The target was a UPF0033 domain-containing protein from Candidatus Marsarchaeota, possibly a single domain of it.

Target sequence: MDFGYQLKLERILDVTGKFCPEPVLRVMQAMESLKKGDLLVVLADDPAAERDLVEWAKRKNYKVVSLEKTGRTIKVVIEKAQ

Starting antibody Fv, numbered sequentially along each chain: VH: QVQLQESGAELVRPGASVKLSCKASGYISTLYSTNWVKQRPGQGLEWIGNIDTVIGTINYNQKFKDKATLTVDKSSNTAYIQLSSPTSEDSAVYYCTRKEFYLVYWGQGTTLTVSA VL: DIQLTQSPALMSASPGEKVTMTCSASSSVYGIYWYQQKPRSSPKPWIYLTSNLASGVPARFSGSGSGTSYSLTISSMEAEDAATYYCQQFYSTPYTFGGGTKLELK

The two are predicted to dock like this:
Amino acid sequence: MDFGYQLKLERILDVTGKFCPEPVLRVMQAMESLKKGDLLVVLADDPAAERDLVEWAKRKNYKVVSLEKTGRTIKVVIEKAQ
Amino acid sequence: QVQLQESGAELVRPGASVKLSCKASGYISTLYSTNWVKQRPGQGLEWIGNIDTVIGTINYNQKFKDKATLTVDKSSNTAYIQLSSPTSEDSAVYYCTRKEFYLVYWGQGTTLTVSA
Amino acid sequence: DIQLTQSPALMSASPGEKVTMTCSASSSVYGIYWYQQKPRSSPKPWIYLTSNLASGVPARFSGSGSGTSYSLTISSMEAEDAATYYCQQFYSTPYTFGGGTKLELK
């Protein structure tokens, strides 16, 4: 996918301070308003969030296009692939 | 396509603080990080630190925490690295990089020479 | 800090040979980035997130791996592939690089 030639909707969802199951539930709600190809940037700091978000995205056939950690905070970029 | 234009080569005396710049154009996501990388002649790459505009943090490699200060001017899309009290160990090429999602763009590098 | 160890540090290959180099992490990472650097030039993005070729990278290049073990493969060496290759992780700060593998044309 070529990010340099087409505008994509980018949305930040900050779920830091939230604990399982809320981060995934909030991501599910945010995805309902997005279109195929849109990116959701998720900030979370629940220790379980990395595993839960990656597993959830896989089950939905979405793409985790980036996952980075800074201290306790993770930044996960998920593409709505379908 | 993203282009990163770094400032020109610098020759400085030991102890004379120096500030290098990196201007981004041709982008654009507003969701990015700007990283700085050091490479001494004939040697590998060292990550100095970054500014992550999504999280809103400045992160340093501990090795460079007392040497480098990173800033960004969002209105001009220019990132800066300031090096305090330079010594010959700071003579190197300094690269800026910009990461947008999984894509990483590199500047051409700025050569810093600290005279003896 | 996550240490990346590249092996071998130096290798050579004749045109047409298959080349494989490795990047090992001291703990699990979420993918590895690869860069090609030639003398007097900046590093160039080569492979993003383990296996995604950067724009303009020849199809003879591939990347693979997971967890702590990653590799870059050239299916058939060409003269222009002689360069130093670096890996980098963006999973946890500091975003460390490997020490590099210098690939020479034999």

All structures and binding effects described here were computed, and none is an experimental finding.

The first mutant changed VL Phe90 to Tyr in CDR-L3. The calculation was indifferent to it, and the starting design remained the parent sequence. Both rings only grazed target Leu67 and Glu68, and the added hydroxyl found no partner on the target.

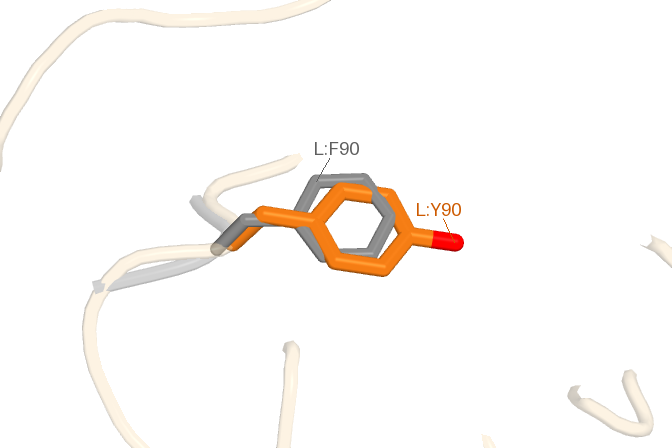
VL Phe90 to Tyr, with the old side chain in gray and the new in orange; target residues, blue in these close-ups, are too distant to appear here. Here and below, any dashes link polar atoms that lie close in one sampled model; the text counts only contacts that most of the models share.

VL Tyr30 to Trp, in CDR-L1, was neither favored nor disfavored and was not kept. The indole lay against target Val64 and Leu67 as the phenol had, so this nonpolar patch seemed to accept either aromatic. Elsewhere, VH Leu103 lost its contact with target Phe3.

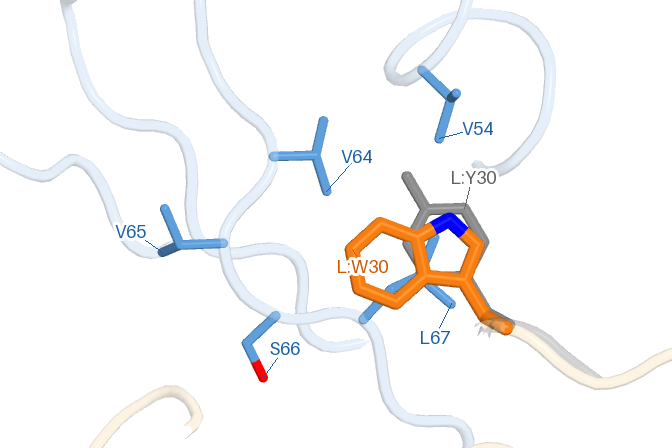
VL Tyr30 to Trp, shown with target Val54, Val64, Val65, Ser66 and Leu67.

VH Leu103 to Tyr, in CDR-H3, was favored by the calculation and entered the parent sequence. Leucine had rested against target Phe3, whereas tyrosine made no lasting contact with the target. The contacts therefore did not explain the gain.

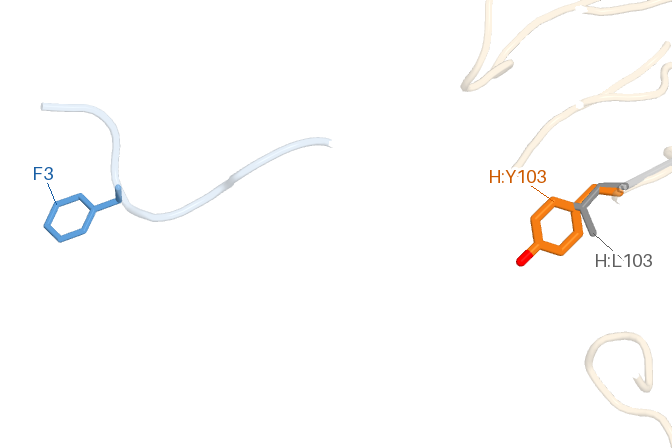
VH Leu103 to Tyr, shown with target Phe3.

The next mutant combined VH Asp52 to Glu, VH Phe101 to Asn and VL Tyr91 to Val. The calculation disfavored it, and it was dropped. In CDR-H2, Glu52 behaved like the aspartate, forming a salt bridge with target Lys75 while sitting near the like charge of target Glu68. Asn101 gained a hydrogen bond to target Glu10 and still touched Leu39, but lost the phenylalanine's packing against Val65 and Val77. In CDR-L3, Val91 kept the backbone hydrogen bond to target Lys69 but gave up the tyrosine's hydrogen bond to Glu50 and its packing against Glu50, Leu67 and Lys69.

Around them, VL Tyr30 traded target Val64 for Glu50, VL Tyr95 formed a hydrogen bond to target Glu68, and VH Lys99 lost its bond to target Ser66. Removing the aromatic rings was a plausible cause of the decline, though no single mutation could be blamed.

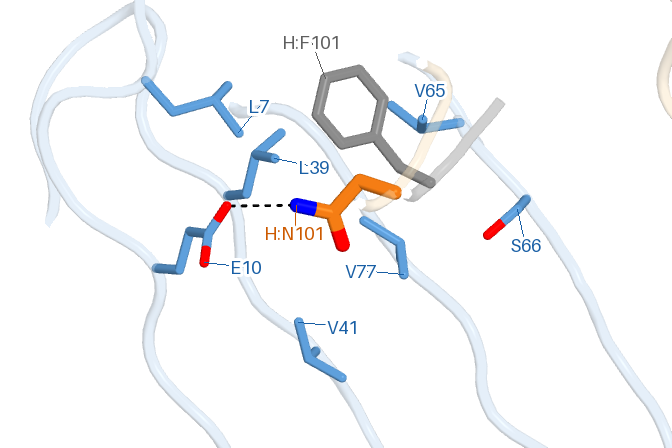
VH Phe101 to Asn, shown with target Leu7, Glu10, Leu39, Val41, Val65, Ser66 and Val77.

Changing VH Tyr102 to Ser in CDR-H3 left the prediction about level, and the parent sequence stood. Tyrosine had leaned on target Val65, which serine only brushed. That ring apparently contributed little.

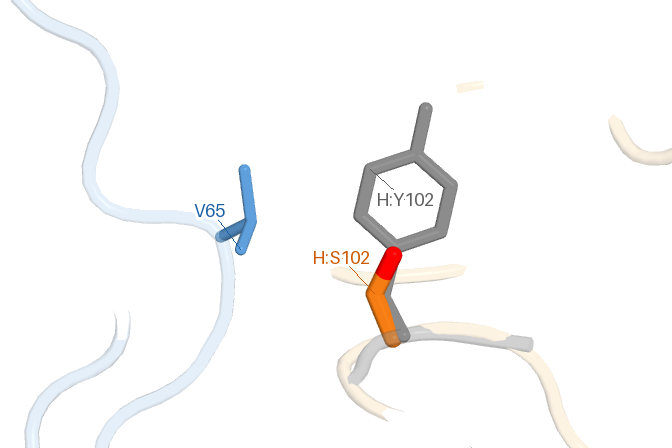
VH Tyr102 to Ser, shown with target Val65.

VH Ser29 to Trp, VL Tyr30 to Asp and VL Tyr95 to Glu were made together. This mutant was strongly disfavored and was discarded. It could not be placed reliably on the target, so only the old contacts offered clues. Ser29, in CDR-H1, had hydrogen-bonded to target Glu10, and tryptophan was far bulkier. Tyr30 had covered target Val54, Val64 and Leu67, a nonpolar surface ill suited to a carboxylate. Tyr95 had lightly touched target Glu68, Lys69 and Thr70, where a glutamate might be repelled by Glu68. Any of these could have contributed.

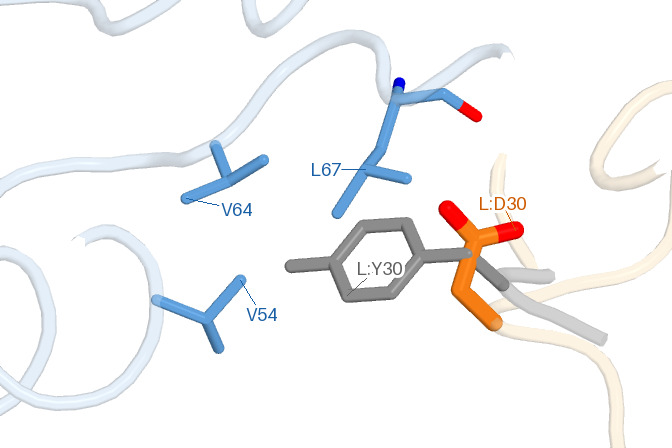
VL Tyr30 to Asp, laid onto the earlier design's pose, with target Val54, Val64 and Leu67.

The calculation favored VH Phe101 to His, which joined Tyr103 in the parent sequence. Phenylalanine had packed against target Leu39, Val65 and Val77. Histidine let go of Val65 but held Leu39 and Val77 and added a hydrogen bond to target Glu10. VL Tyr95 also gained a hydrogen bond to target Glu68. The imidazole probably suited this site because it offered a flat face to the nonpolar strand residues and a polar edge to the neighboring carboxylate.

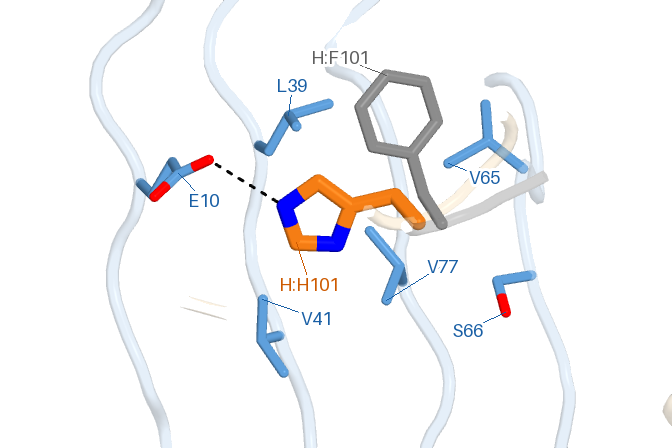
VH Phe101 to His, shown with target Glu10, Leu39, Val41, Val65, Ser66 and Val77.

A mutant carrying VH Thr30 to Pro, VH Leu31 to Phe and VH Tyr102 to Ser came out even with the parent sequence and was not adopted. In CDR-H1, Pro30 skimmed target Glu10 just as threonine had, while Phe31 kept the leucine's contacts with target Glu10 and Ile12 and reached Val41 as well. Ser102 touched target Val65 but not Lys63, which the tyrosine had reached in this parent. VH Ile55 lost its packing against target Lys75, and VL Tyr95 its bond to target Glu68. Gains and losses may have cancelled.

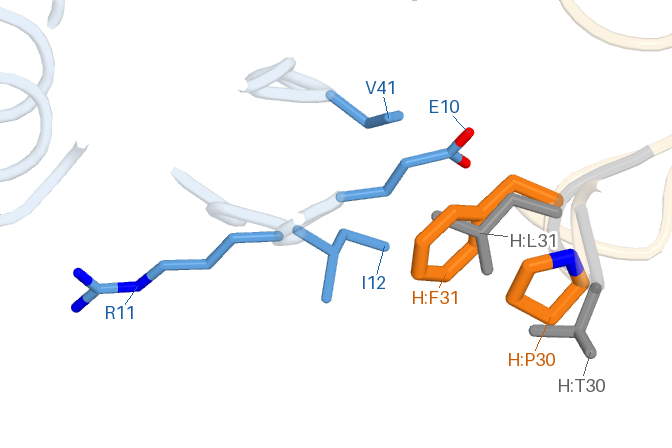
VH Leu31 to Phe and Thr30 to Pro, shown with target Glu10, Arg11, Ile12 and Val41.

VH His101 to Asn was disfavored by the calculation, so histidine stayed. Asparagine preserved the hydrogen bond to target Glu10 but no longer packed against Leu39 or Val77, and the bond from VL Tyr95 to target Glu68 disappeared. Taken with the phenylalanine result, this suggested that position 101 did best with both a ring and a hydrogen-bond donor.

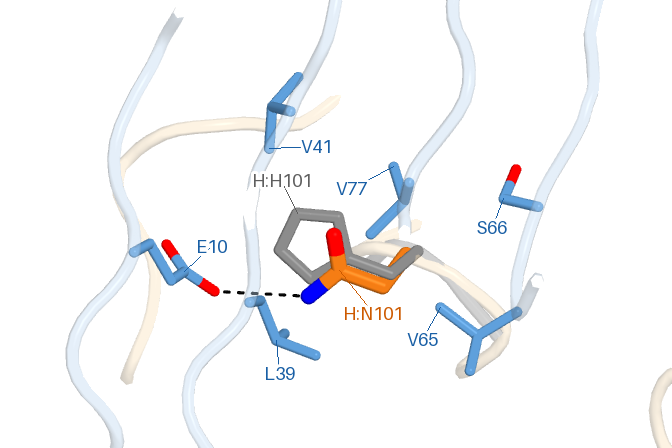
VH His101 to Asn, shown with target Glu10, Leu39, Val41, Val65, Ser66 and Val77.

VL Phe90 to Leu made no appreciable difference to the calculation and was set aside. Like phenylalanine and tyrosine, leucine had only marginal contact with target Leu67 and Glu68, consistent with a position at the fringe of the interface.

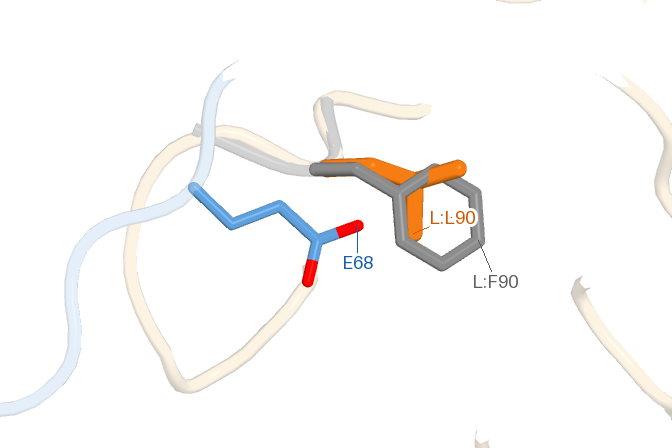
VL Phe90 to Leu, shown with target Glu68.

With VH Tyr102 to Asp, the calculation again showed no preference, and the parent sequence was unchanged. Aspartate stayed against target Val65 but lost the tyrosine's contact with Lys63, and it formed no salt bridge to that lysine. The position appeared tolerant of both size and charge.

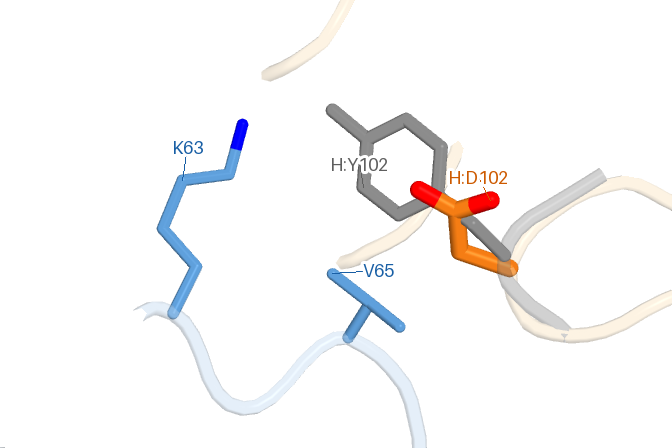
VH Tyr102 to Asp, shown with target Lys63 and Val65.

VL Leu49 to Phe, in CDR-L2, was disfavored and was not carried forward. Leucine had rested on target Val65, and the ring spread over Val64, Val65 and Ser66. VL Asn52 gained a hydrogen bond to target Lys63, while VL Tyr95 lost its bond to target Glu68. The broader contact did not account for the decline, although a rigid ring might have nudged the light chain out of its preferred position.

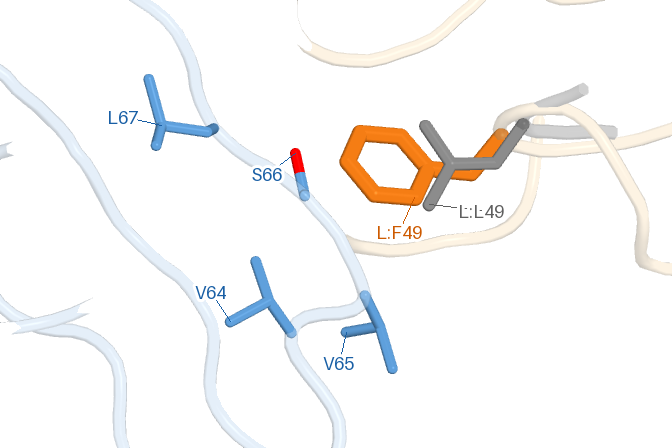
VL Leu49 to Phe, shown with target Val64, Val65, Ser66 and Leu67.

VH Leu31 to Phe and VH Tyr102 to Ser were then combined with VL Gly31 to Phe. The calculation favored this mutant, and all three mutations passed into the parent sequence. VH Phe31 lay against target Glu10 and Ile12 as leucine had, and Ser102 retained target Val65 but not Lys63. In CDR-L1, where glycine had made no stable contact, VL Phe31 covered target Val64. Its neighbor VL Tyr30 left Val64 to pack against and hydrogen-bond with Glu50 on the target helix.

One reading was that the new ring took over a nonpolar patch and freed the tyrosine for a polar partner. The same VH mutations had brought no gain alongside VH Pro30, which fitted that reading, but VL Phe31 was never tested alone and the credit remained with the combination.

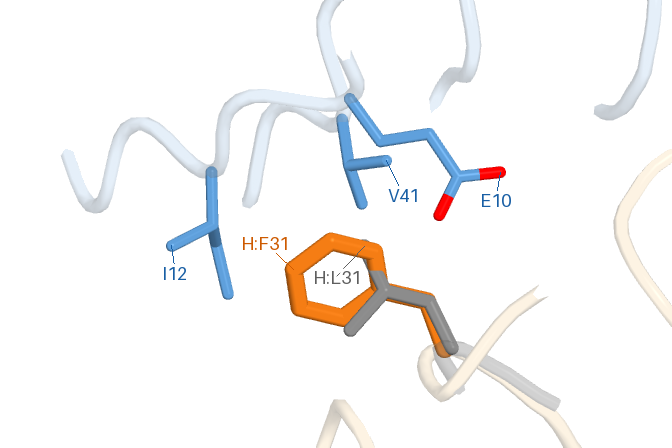
VH Leu31 to Phe, shown with target Glu10, Ile12 and Val41.

VL Tyr95 to Pro, in CDR-L3, was neutral in the calculation and was not retained. Proline lost the hydrogen bond to target Glu68 and stayed clear of the target. Meanwhile VH Val54 reached target Val41, VL Phe90 settled against target Glu68, and VL Thr93 formed a backbone hydrogen bond with target Lys69. These adjustments may have offset the loss.

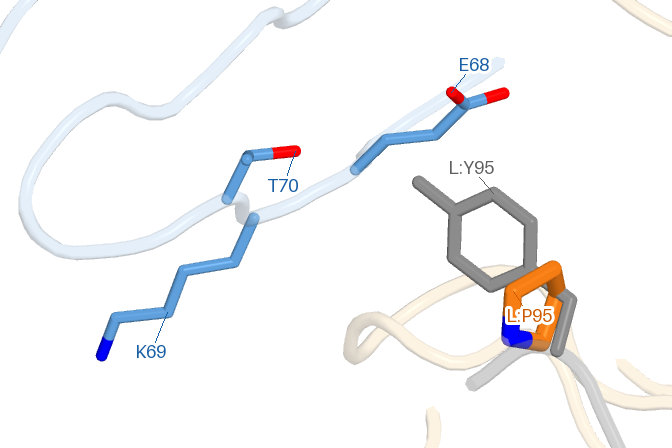
VL Tyr95 to Pro, shown with target Glu68, Lys69 and Thr70.

Another mutant joined VH Thr30 to Pro, VL Asn52 to Ser and VL Ser92 to Ile. It was neither favored nor disfavored, so the parent sequence held. Before and after, these positions only grazed target Glu10, Lys63 and Lys69, respectively, and probably lay too far out for their chemistry to matter much.

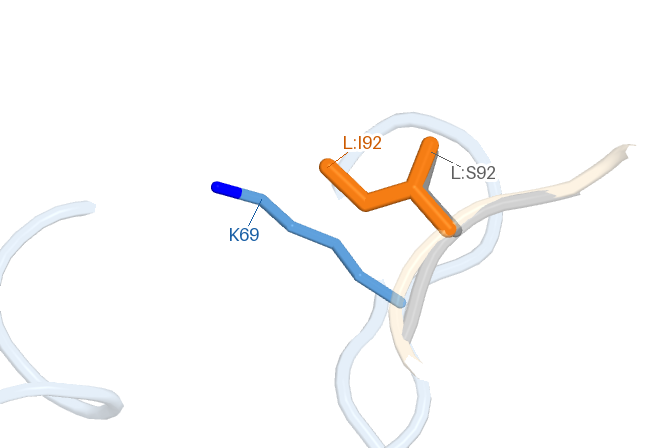
VL Ser92 to Ile, shown with target Lys69.

For VL Leu49 to Thr, the prediction was essentially unchanged, and leucine was kept. The shorter threonine had only slight contact with target Val65, but VL Phe31 extended onto target Val65 and Ser66, possibly compensating. Position 49 thus tolerated a smaller side chain, whereas a larger aromatic one had been disfavored in the earlier parent.

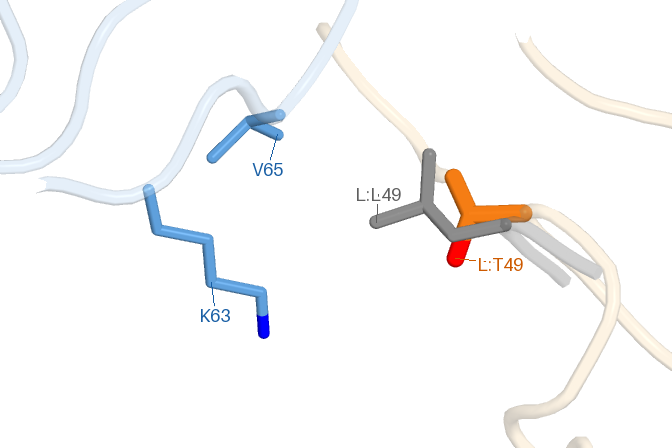
VL Leu49 to Thr, shown with target Lys63 and Val65.

The best design overall carried VH Leu31 to Phe, Phe101 to His, Tyr102 to Ser and Leu103 to Tyr, together with VL Gly31 to Phe. The calculation favored it over the starting design by a large margin and modelled its interface with confidence.

Final sequence: VH: QVQLQESGAELVRPGASVKLSCKASGYISTFYSTNWVKQRPGQGLEWIGNIDTVIGTINYNQKFKDKATLTVDKSSNTAYIQLSSPTSEDSAVYYCTRKEHSYVYWGQGTTLTVSA VL: DIQLTQSPALMSASPGEKVTMTCSASSSVYFIYWYQQKPRSSPKPWIYLTSNLASGVPARFSGSGSGTSYSLTISSMEAEDAATYYCQQFYSTPYTFGGGTKLELK

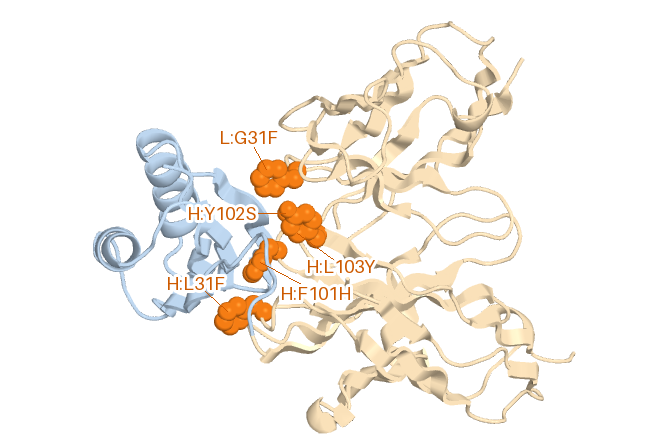
The final complex, with the target in pale blue, the binder in pale orange and the side chains that differ from the start as orange spheres.

On this target, the predictions favored covering the nonpolar strand surface while giving hydrogen-bond partners to the glutamates around it. The clearest case was VH 101, where histidine packed against target Leu39 and Val77 and bonded to Glu10, outperforming both phenylalanine and asparagine. Tyrosine was preferred to leucine at VH 103, for reasons the contacts did not reveal. The best design also placed phenylalanines at VH 31 and VL 31, over target Ile12 and Val64, and tyrosines at VL 30 and VL 91, which covered target Leu67 and bonded to Glu50.

The remaining support came from residues never varied alone. VH Ser29 bonded to target Glu10, VH Lys99 to target Ser66 and Glu68, and VH Asp52 formed a salt bridge with target Lys75, whose side chain was flanked by VH Val54 and Ile55. VH 102, VL 90 and VL 95 accepted the single substitutions tried, with no gain.

The predictions argued against asparagine at VH 101 and phenylalanine at VL 49, where leucine or threonine sufficed. On the less direct evidence of combined mutations, they also discouraged removing the ring at VL 91, adding bulk at VH 29, and placing acidic side chains at VL 30 or VL 95, beside the target's nonpolar patch and Glu68.